The binder covered a surface of a CHAP domain-containing protein made up of a largely nonpolar helix, a second helix bearing aromatic and charged side chains, and adjoining loops rich in glycine, tyrosine and tryptophan.

Target sequence: GGAAPPEAAIARIGRRAKARLPRAFIRPVRALAGGIGGAVITVRRALAAGQCTYWAYERRRQMGIGTPSYLGNGGFWWRSAPAYGLRVDHTPQVGAALSFLPGQDGADGTYGHVAVVEAVYGDGTFQISEMNWGGPWNMHYRTLTNLGQYWFVH

Starting design, a 93-residue minibinder: DDFDFDIDDPSFFNYNENPDNPDDENNKAMAELFKAFFQGTVSEESIRKIDQLMRKFRRRLRSPGLSDPQKISIRMKLRALAILKRAIRQILA

Modelled complex:
Amino acid sequence: GGAAPPEAAIARIGRRAKARLPRAFIRPVRALAGGIGGAVITVRRALAAGQCTYWAYERRRQMGIGTPSYLGNGGFWWRSAPAYGLRVDHTPQVGAALSFLPGQDGADGTYGHVAVVEAVYGDGTFQISEMNWGGPWNMHYRTLTNLGQYWFVH
Amino acid sequence: DDFDFDIDDPSFFNYNENPDNPDDENNKAMAELFKAFFQGTVSEESIRKIDQLMRKFRRRLRSPGLSDPQKISIRMKLRALAILKRAIRQILA
């Protein structure tokens, strides 16, 4: 799932995400070759497609729903999204992004997680799709029961 | 185009096995290829592995019964692999 810094750090979330590759990922053996800086940036962006936040953005886009690209870590979309005009509430709707608080339902304890609602059923349950559940590139489904405990970003 | 996310998430680089996921082996192989790129350990073998993996994902995409999210995820992986392959070619040239 997406990384989830402390609640008060929305502006820092953006800067941190771009600056925080582990040292092993910033210094490839080929860095001395001079011309690979653009390739590293491009591959870094391609690697990001395995993250829950990118999945939520892309899946919603394909559903015709716009999502700002600067919402930060998945566990904080519920808080960052209203500044960009998105409605946030506790009601699942197809296309909504479920922002899992850090530690909620197995989400990362620091970064939280974010998923997309794929179906809403008449019995109080709903289905989500998610990426990076159990590792990068791992697309996964869950069916959850809504008891009012979840934040949905529309 | 600039997507703001935290790529220092430990799960991003520490792939855990998920034996109940039919794509688990392919996802693991993909994660290892990206890891090798940033560690500077790619080679012509990496190109062959990427080609093999892309063929597996293309075959998977033709499978009946895939949901829209499943199709989208596979297309995203194919795009990511194509980008990685091009970058590795630049390094090896």
């Amino acid at each position: 799932g997406g990384a989830a810094p402390p609640e008060a750090a929305i502006a820092r979330i953006g800067r941190r995400a771009k600056a925080r590759l582990p040292r092993a990922f910033i210094r490839p053996v080929r860095a001395l070759a001079g011309g690979i800086g653009g390739a590293v940036i491009t591959v870094r962006r391609a690697l990001a497609a395995g993250q829950c936040t990118y999945w939520a953005y892309e899946r919603r886009r394909q559903m015709g729903i716009g999502t700002p690209s600067y919402l930060g870590n998945g566990g904080f979309w519920w808080r960052s999204a209203p500044a960009y005009g998105l409605r946030v509430d506790h009601t699942p709707q197809v296309g909504a992004a479920l922002s899992f608080l850090p530690g909620q339902d197995g989400a990362d304890g620091t970064y939280g997680h974010v998923a997309v609602v794929e179906a809403v059923y008449g019995d109080g349950t709903f289905q989500i799709s998610e990426m990076n559940w159990g590792g990068p590139w791992n697309m996964h489904y869950r069916t959850l029961t809504n008891l009012g405990q979840y934040w949905f970003v529309h | 185009d600039d997507f703001d996310f935290d790529i220092d998430d430990p799960s991003f680089f520490n792939y855990n096995e998920n034996p109940d996921n039919p794509d688990d082996e392919n996802n693991k192989a993909m994660a290892e290829l990206f890891k090798a790129f940033f560690q500077g350990t790619v080679s012509e073998e990496s190109i062959r592995k990427i080609d093999q993996l892309m063929r597996k994902f293309r075959r998977r995409l033709r499978s009946p019964g895939l949901s829209d999210p499943q199709k989208i995820s596979i297309r995203m992986k194919l795009r990511a692999l194509a980008i990685l392959k091009r970058a590795i070619r630049q390094i090896l040239a």

The binder met this surface with its N-terminal loop and with helices 1 and 3. All structures and binding outcomes were computed predictions, with no affinity measurements behind them. Each mutant was made from the parent, the best design at that point, and compared with it. Edits always refer to binder residues.

## Mutant 1: F34→I

What F34→I did was sharply reduce predicted binding. In helix 1, F34 had rested against target V43, A46, L47 and W137, whereas isoleucine reached only L47 and W137, and the pose shifted. The broad ring probably bridged the target's nonpolar helix and its loop tryptophan in a way the smaller side chain could not. The edit was dropped.

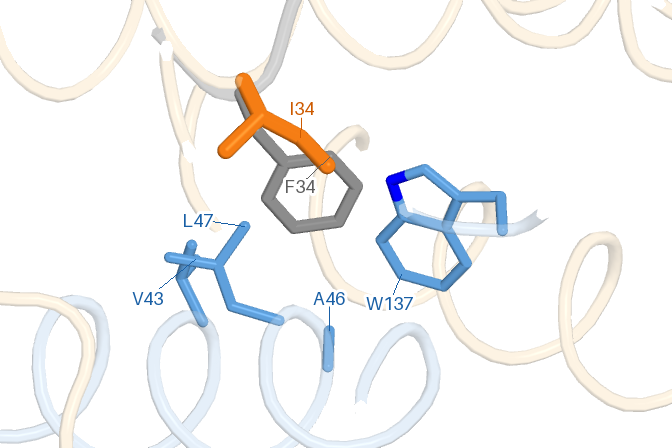
F34→I, with the old side chain in gray, the new one in orange, and target V43, A46, L47 and W137 in blue. Dashes in these pictures mark polar contacts in a single prediction; the text goes by what most predictions agree on, which may be fewer bonds.

## Mutant 2: D6→N + L84→I

The D6→N + L84→I mutant was predicted to bind about as well as the parent. In the N-terminal loop, D6 had lain against target Y111, and asparagine hydrogen-bonded to it instead. In helix 3, isoleucine kept the contact of L84 with target V43. Both conservative edits preserved their partners, which may explain the tie. Neither was carried forward.

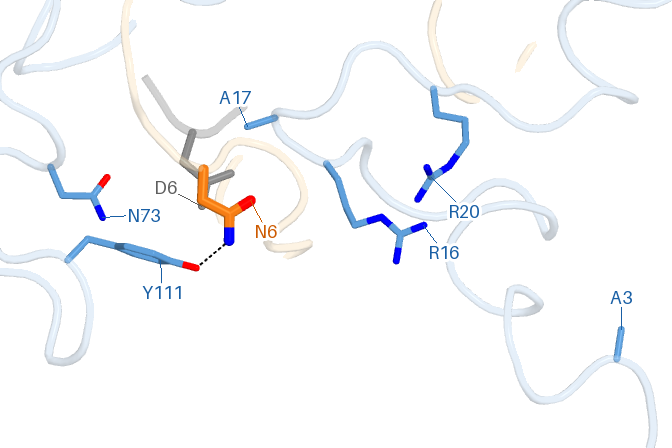
D6→N, shown with target R16, R20, N73 and Y111.

## Mutant 3: I7→D + F34→I

Benchmarked against the parent, I7→D + F34→I ranked far lower for predicted binding. Loop residue I7 had touched target R44, but aspartate found no stable partner, despite its complementary charge. I34 again missed target V43 and A46, and the shifted binder lost contacts elsewhere, including N27 with target W137. Since F34→I alone had caused a large drop, the effect of I7→D could not be judged. The parent was retained.

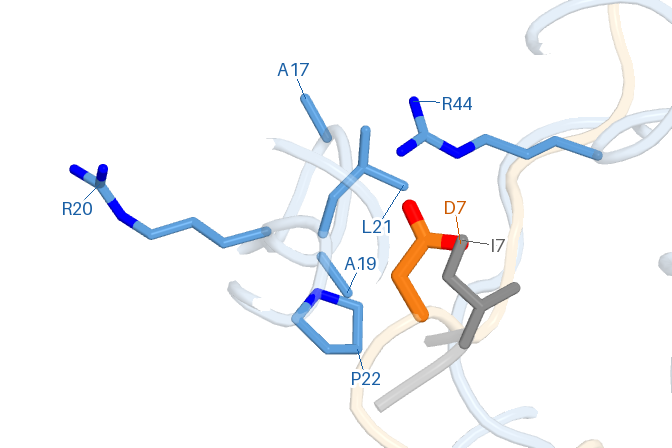
I7→D, shown with target A17, R20, L21 and R44.

## Mutant 4: I7→P + F13→P

The effect of I7→P + F13→P was to improve predicted binding. Position 7 exchanged its contact with target R44 for a backbone hydrogen bond to R20, while position 13 left target L47 and only grazed G106. In the altered pose, binder D8 replaced D9 against target Y111, and binder A31 met target P136. Proline restricts the backbone, so the pair may have favored a better-fitting loop shape, although neither edit was tested alone. This mutant became the parent.

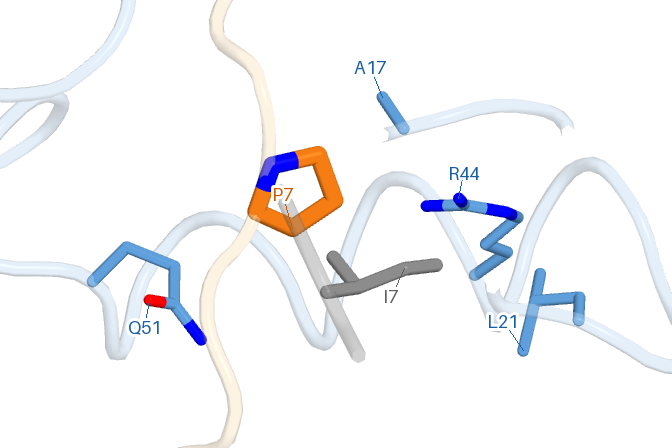
I7→P, shown with target A17, L21, R44 and Q51.

## Mutant 5: D4→E + S73→T

With D4→E + S73→T, the design was predicted to bind far worse. D4 had made a backbone-to-backbone hydrogen bond with target S69 and touched Y70, and glutamate held neither. In helix 3, S73 had fitted against target W55 and M139; threonine instead touched N138 and hydrogen-bonded to the M139 backbone. The pose moved, and binder N21 lost its hydrogen bond to target N138. Either the longer acid or the added methyl group could have disturbed the fit, and both were discarded.

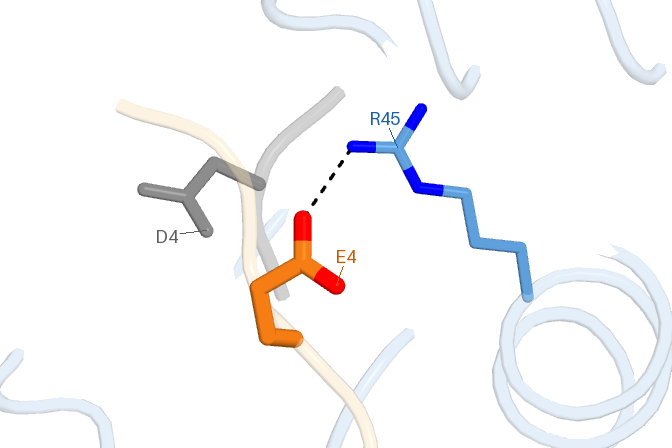
D4→E near target R45, with the old binder overlaid on the new pose.

## Mutant 6: F34→L

Against the parent, F34→L ranked far lower for predicted binding. Like isoleucine, leucine kept target L47 and W137 but lost V43 and A46 as the pose shifted. Two differently branched aliphatic residues had now behaved alike, suggesting that the site needed the reach and flat face of the ring as well as hydrophobicity. F34 stayed.

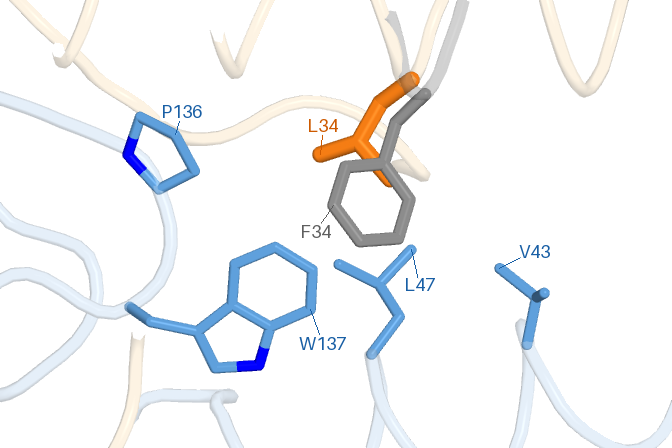
F34→L among target V43, L47, P136 and W137, with the old binder overlaid on the new pose.

## Mutant 7: L84→R + Q90→E

Together, L84→R + Q90→E greatly reduced predicted binding. In the parent's helix 3, L84 sat against target V43, and Q90 only brushed G35 and A39. The mutant could not be placed reliably on the target, so its contacts were unknown. A charged arginine facing a nonpolar valine was a plausible cause, but the edits were not separated. Neither was kept.

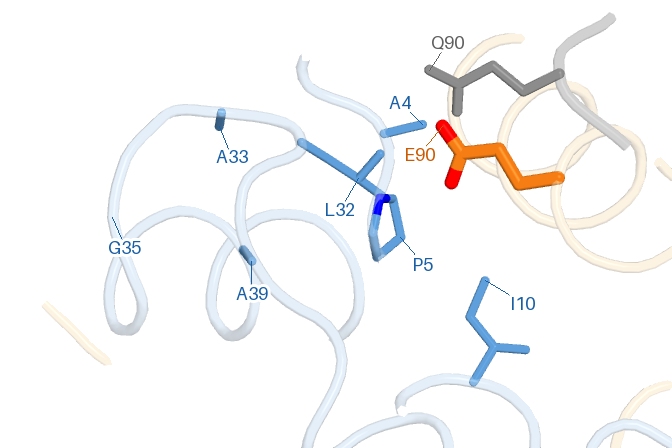
Q90→E, shown with target L32, A33, G35 and A39.

## Mutant 8: D8→N + F38→M

The D8→N + F38→M mutant was expected to bind about the same as the parent. Position 8 lost its steady contact with target Y111. In helix 1, F38 had covered target V43, R44 and L47, whereas the flexible methionine touched only R44 in a shifted pose. The contacts did not explain why these losses were tolerated. The parent was unchanged.

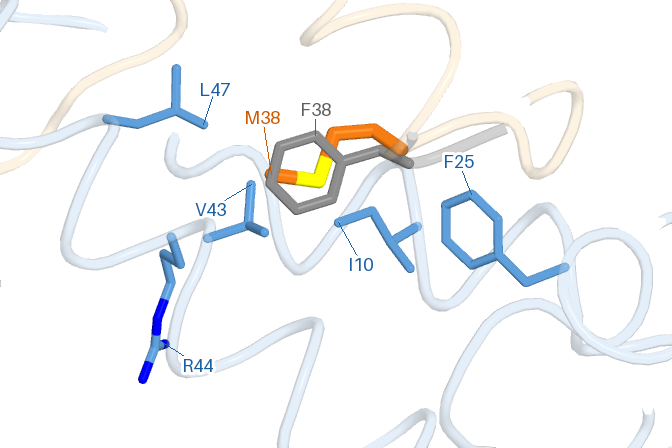
F38→M among target F25, V43, R44 and L47, with the old binder overlaid on the new pose.

## Mutant 9: F37→L + A87→I

Compared with the parent, F37→L + A87→I ranked far lower for computed binding. F37 in helix 1 had spanned target A39, V40 and V43, but leucine reached only V43. In helix 3, A87 had skimmed target A39 and V43, and isoleucine now pressed on V43. The binder shifted, and its F34 lost target V43. Removing a ring and adding bulk nearby may have upset the packing around this valine. Both edits were dropped.

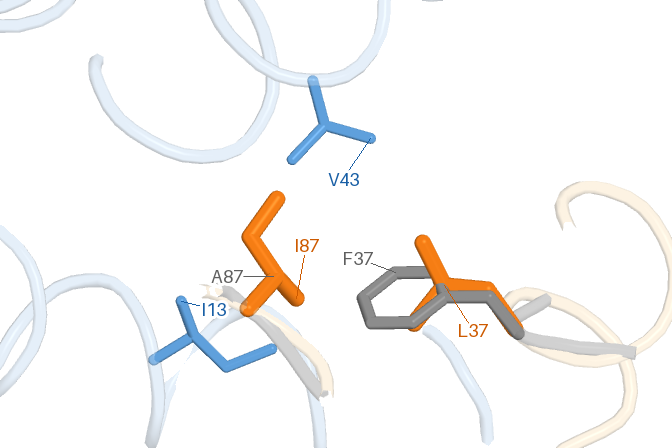
F37→L + A87→I near target I13 and V43, with the old binder overlaid on the new pose.

## Mutant 10: N27→R

What N27→R did was weaken predicted binding. This helix 1 position kept its contact with target W137 and added N138, but the pose changed and binder A31 parted from target P136. The long, charged arginine may have fitted this target loop less well than the compact asparagine, despite touching more of it. N27 was retained.

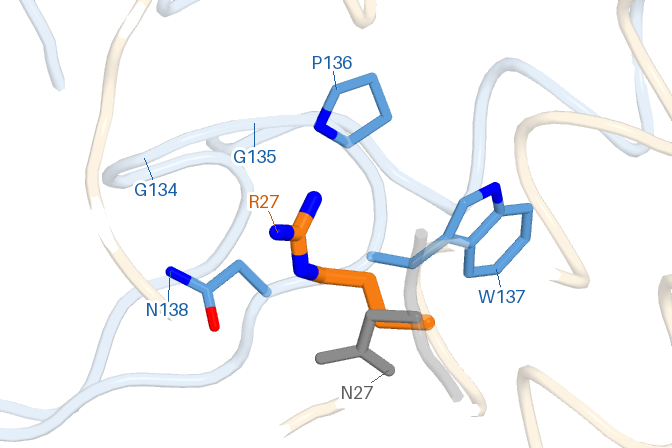
N27→R, shown with target G135, P136, W137 and N138.

## Mutant 11: F12→P

The F12→P mutant was predicted to bind better. In the parent, F12 lay against target N132; proline lay against W133 instead. Binder D4 and D8 lost their respective contacts with target Y70 and Y111, so added contacts did not account for the gain. Proline often stacks well on tryptophan, and next to binder P13 it may also have stiffened the loop. The edit was carried forward.

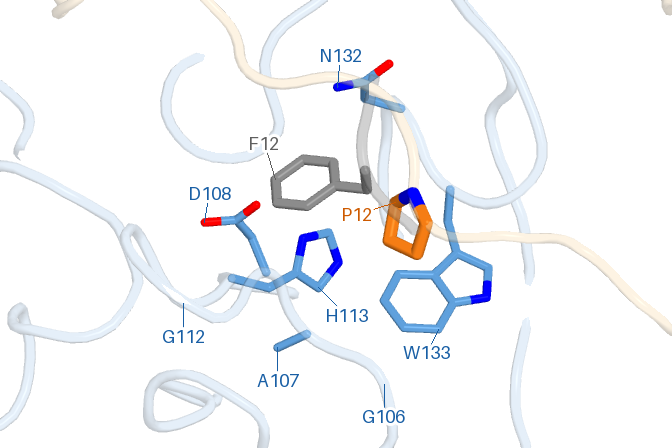
F12→P, shown with target G106, H113, N132 and W133.

## Mutant 12: D9→Q + I72→L

Benchmarked against the parent, D9→Q + I72→L ranked higher for predicted binding. D9 had made only glancing contact with target Y111 and N132. In a shifted pose, glutamine packed against target Q51 and Y111 and hydrogen-bonded to N73 and, through its own backbone, to Q51. In helix 3, leucine kept target W55, R59 and Q62 and added E58. A longer, neutral amide plausibly suited a site where the starting aspartate had been close to the like-charged target D108, though either edit could have supplied the gain. Both entered the parent.

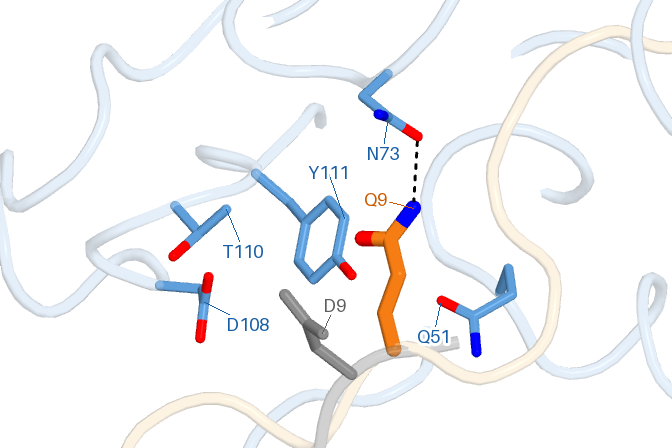
D9→Q, shown with target Q51, N73, D108 and Y111.

## Mutant 13: D6→Q + A31→K

The effect of D6→Q + A31→K was to lower predicted binding. D6 had hydrogen-bonded to target Y111 and, through its backbone, to N73; glutamine lost both bonds and lay against T53 and G72. Lysine kept the contact of A31 with target P136 and added W137, and the pose shifted. The lost hydrogen bonds may have outweighed the new contacts, or lysine may have crowded the target loop. Neither edit was kept.

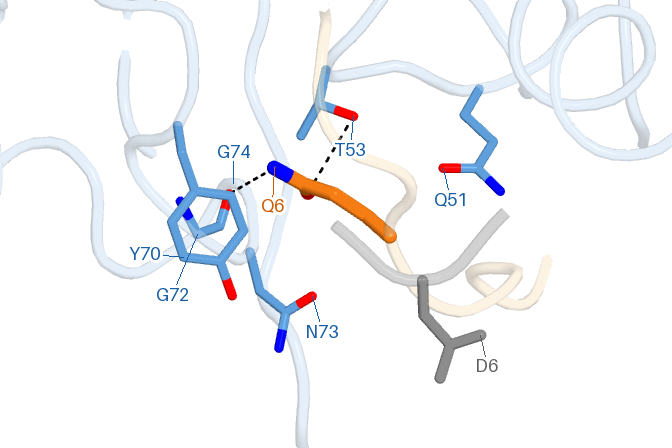
D6→Q among target Q51, T53, G72 and N73, with the old binder overlaid on the new pose.

## Mutant 14: D1→I + D2→S

With D1→I + D2→S, predicted binding was about the same. Position 1 traded a hydrogen bond to target Y57 for packing against Y57 and S69. Position 2 kept its backbone hydrogen bond to target S69, which probably depended little on the side chain. The two terminal acids thus appeared dispensable, but the parent stood.

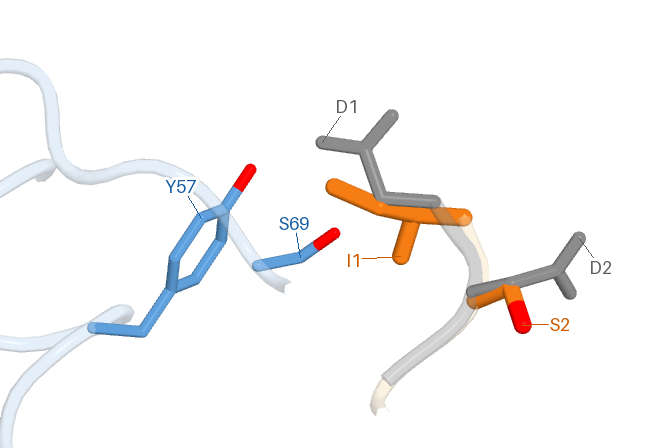
D1→I + D2→S beside target Y57 and S69, with the old binder overlaid on the new pose.

## Mutant 15: F38→Y + K77→W

Relative to the parent, F38→Y + K77→W ranked lower for predicted binding. Tyrosine kept target V43 but exchanged R44 for L47. In helix 3, tryptophan preserved the lysine's packing on target W137 and hydrogen bond to its backbone, and added M139. However, the pose moved, separating binder N27 and A31 from target W137 and P136, respectively. The bulky indole or the new hydroxyl may have displaced helix 1. Both edits were discarded.

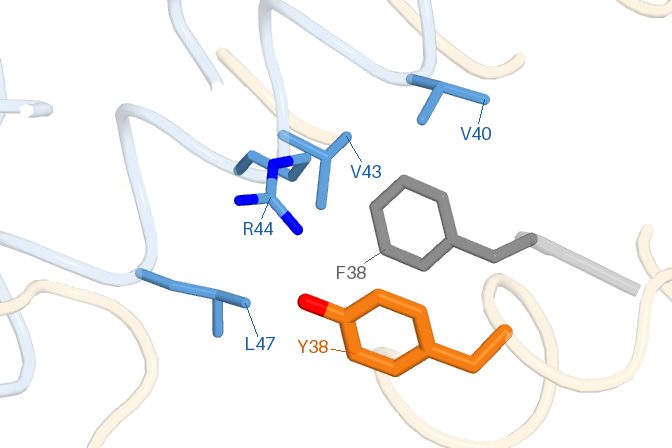
F38→Y, shown with target V40, V43, R44 and L47.

## The resulting design

The best design overall was mutant 12, which carried I7→P + D9→Q + F12→P + F13→P + I72→L. It was predicted to bind far better than the start, and its interface was modelled with confidence.

Final sequence: DDFDFDPDQPSPPNYNENPDNPDDENNKAMAELFKAFFQGTVSEESIRKIDQLMRKFRRRLRSPGLSDPQKLSIRMKLRALAILKRAIRQILA

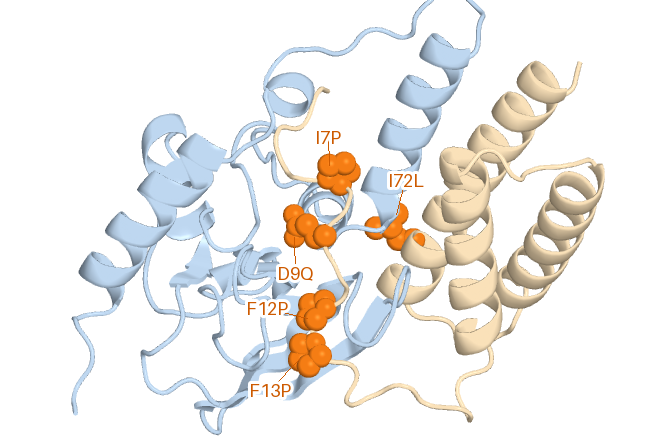
The final complex, with the target in pale blue, the binder in pale orange, and side chains that differ from the start as orange spheres.

The predictions favored a hydrophobic core over target V43, A46, L47 and W137. Phenylalanine at binder position 34 was the clearest requirement, while support for F37 and a nonpolar residue at 84 came only from paired edits. Helix 3 covered target W55, M139 and W137, with leucine at 72, a small serine at 73 and lysine at 77 in the best design, though none of these was tested alone.

In the binder's loop, the predictions favored proline at 12, prolines at 7 and 13 as a pair, and hydrogen-bonding residues facing target Q51, N73 and Y111: a short one at 6 and glutamine at 9. Binder positions 1, 2 and 8 tolerated the changes tried, and 38 accepted methionine. The predictions argued against isoleucine or leucine at 34 and arginine at 27 and, less certainly, against charge at 84 or added bulk at 4, 6, 31, 73, 77 and 87.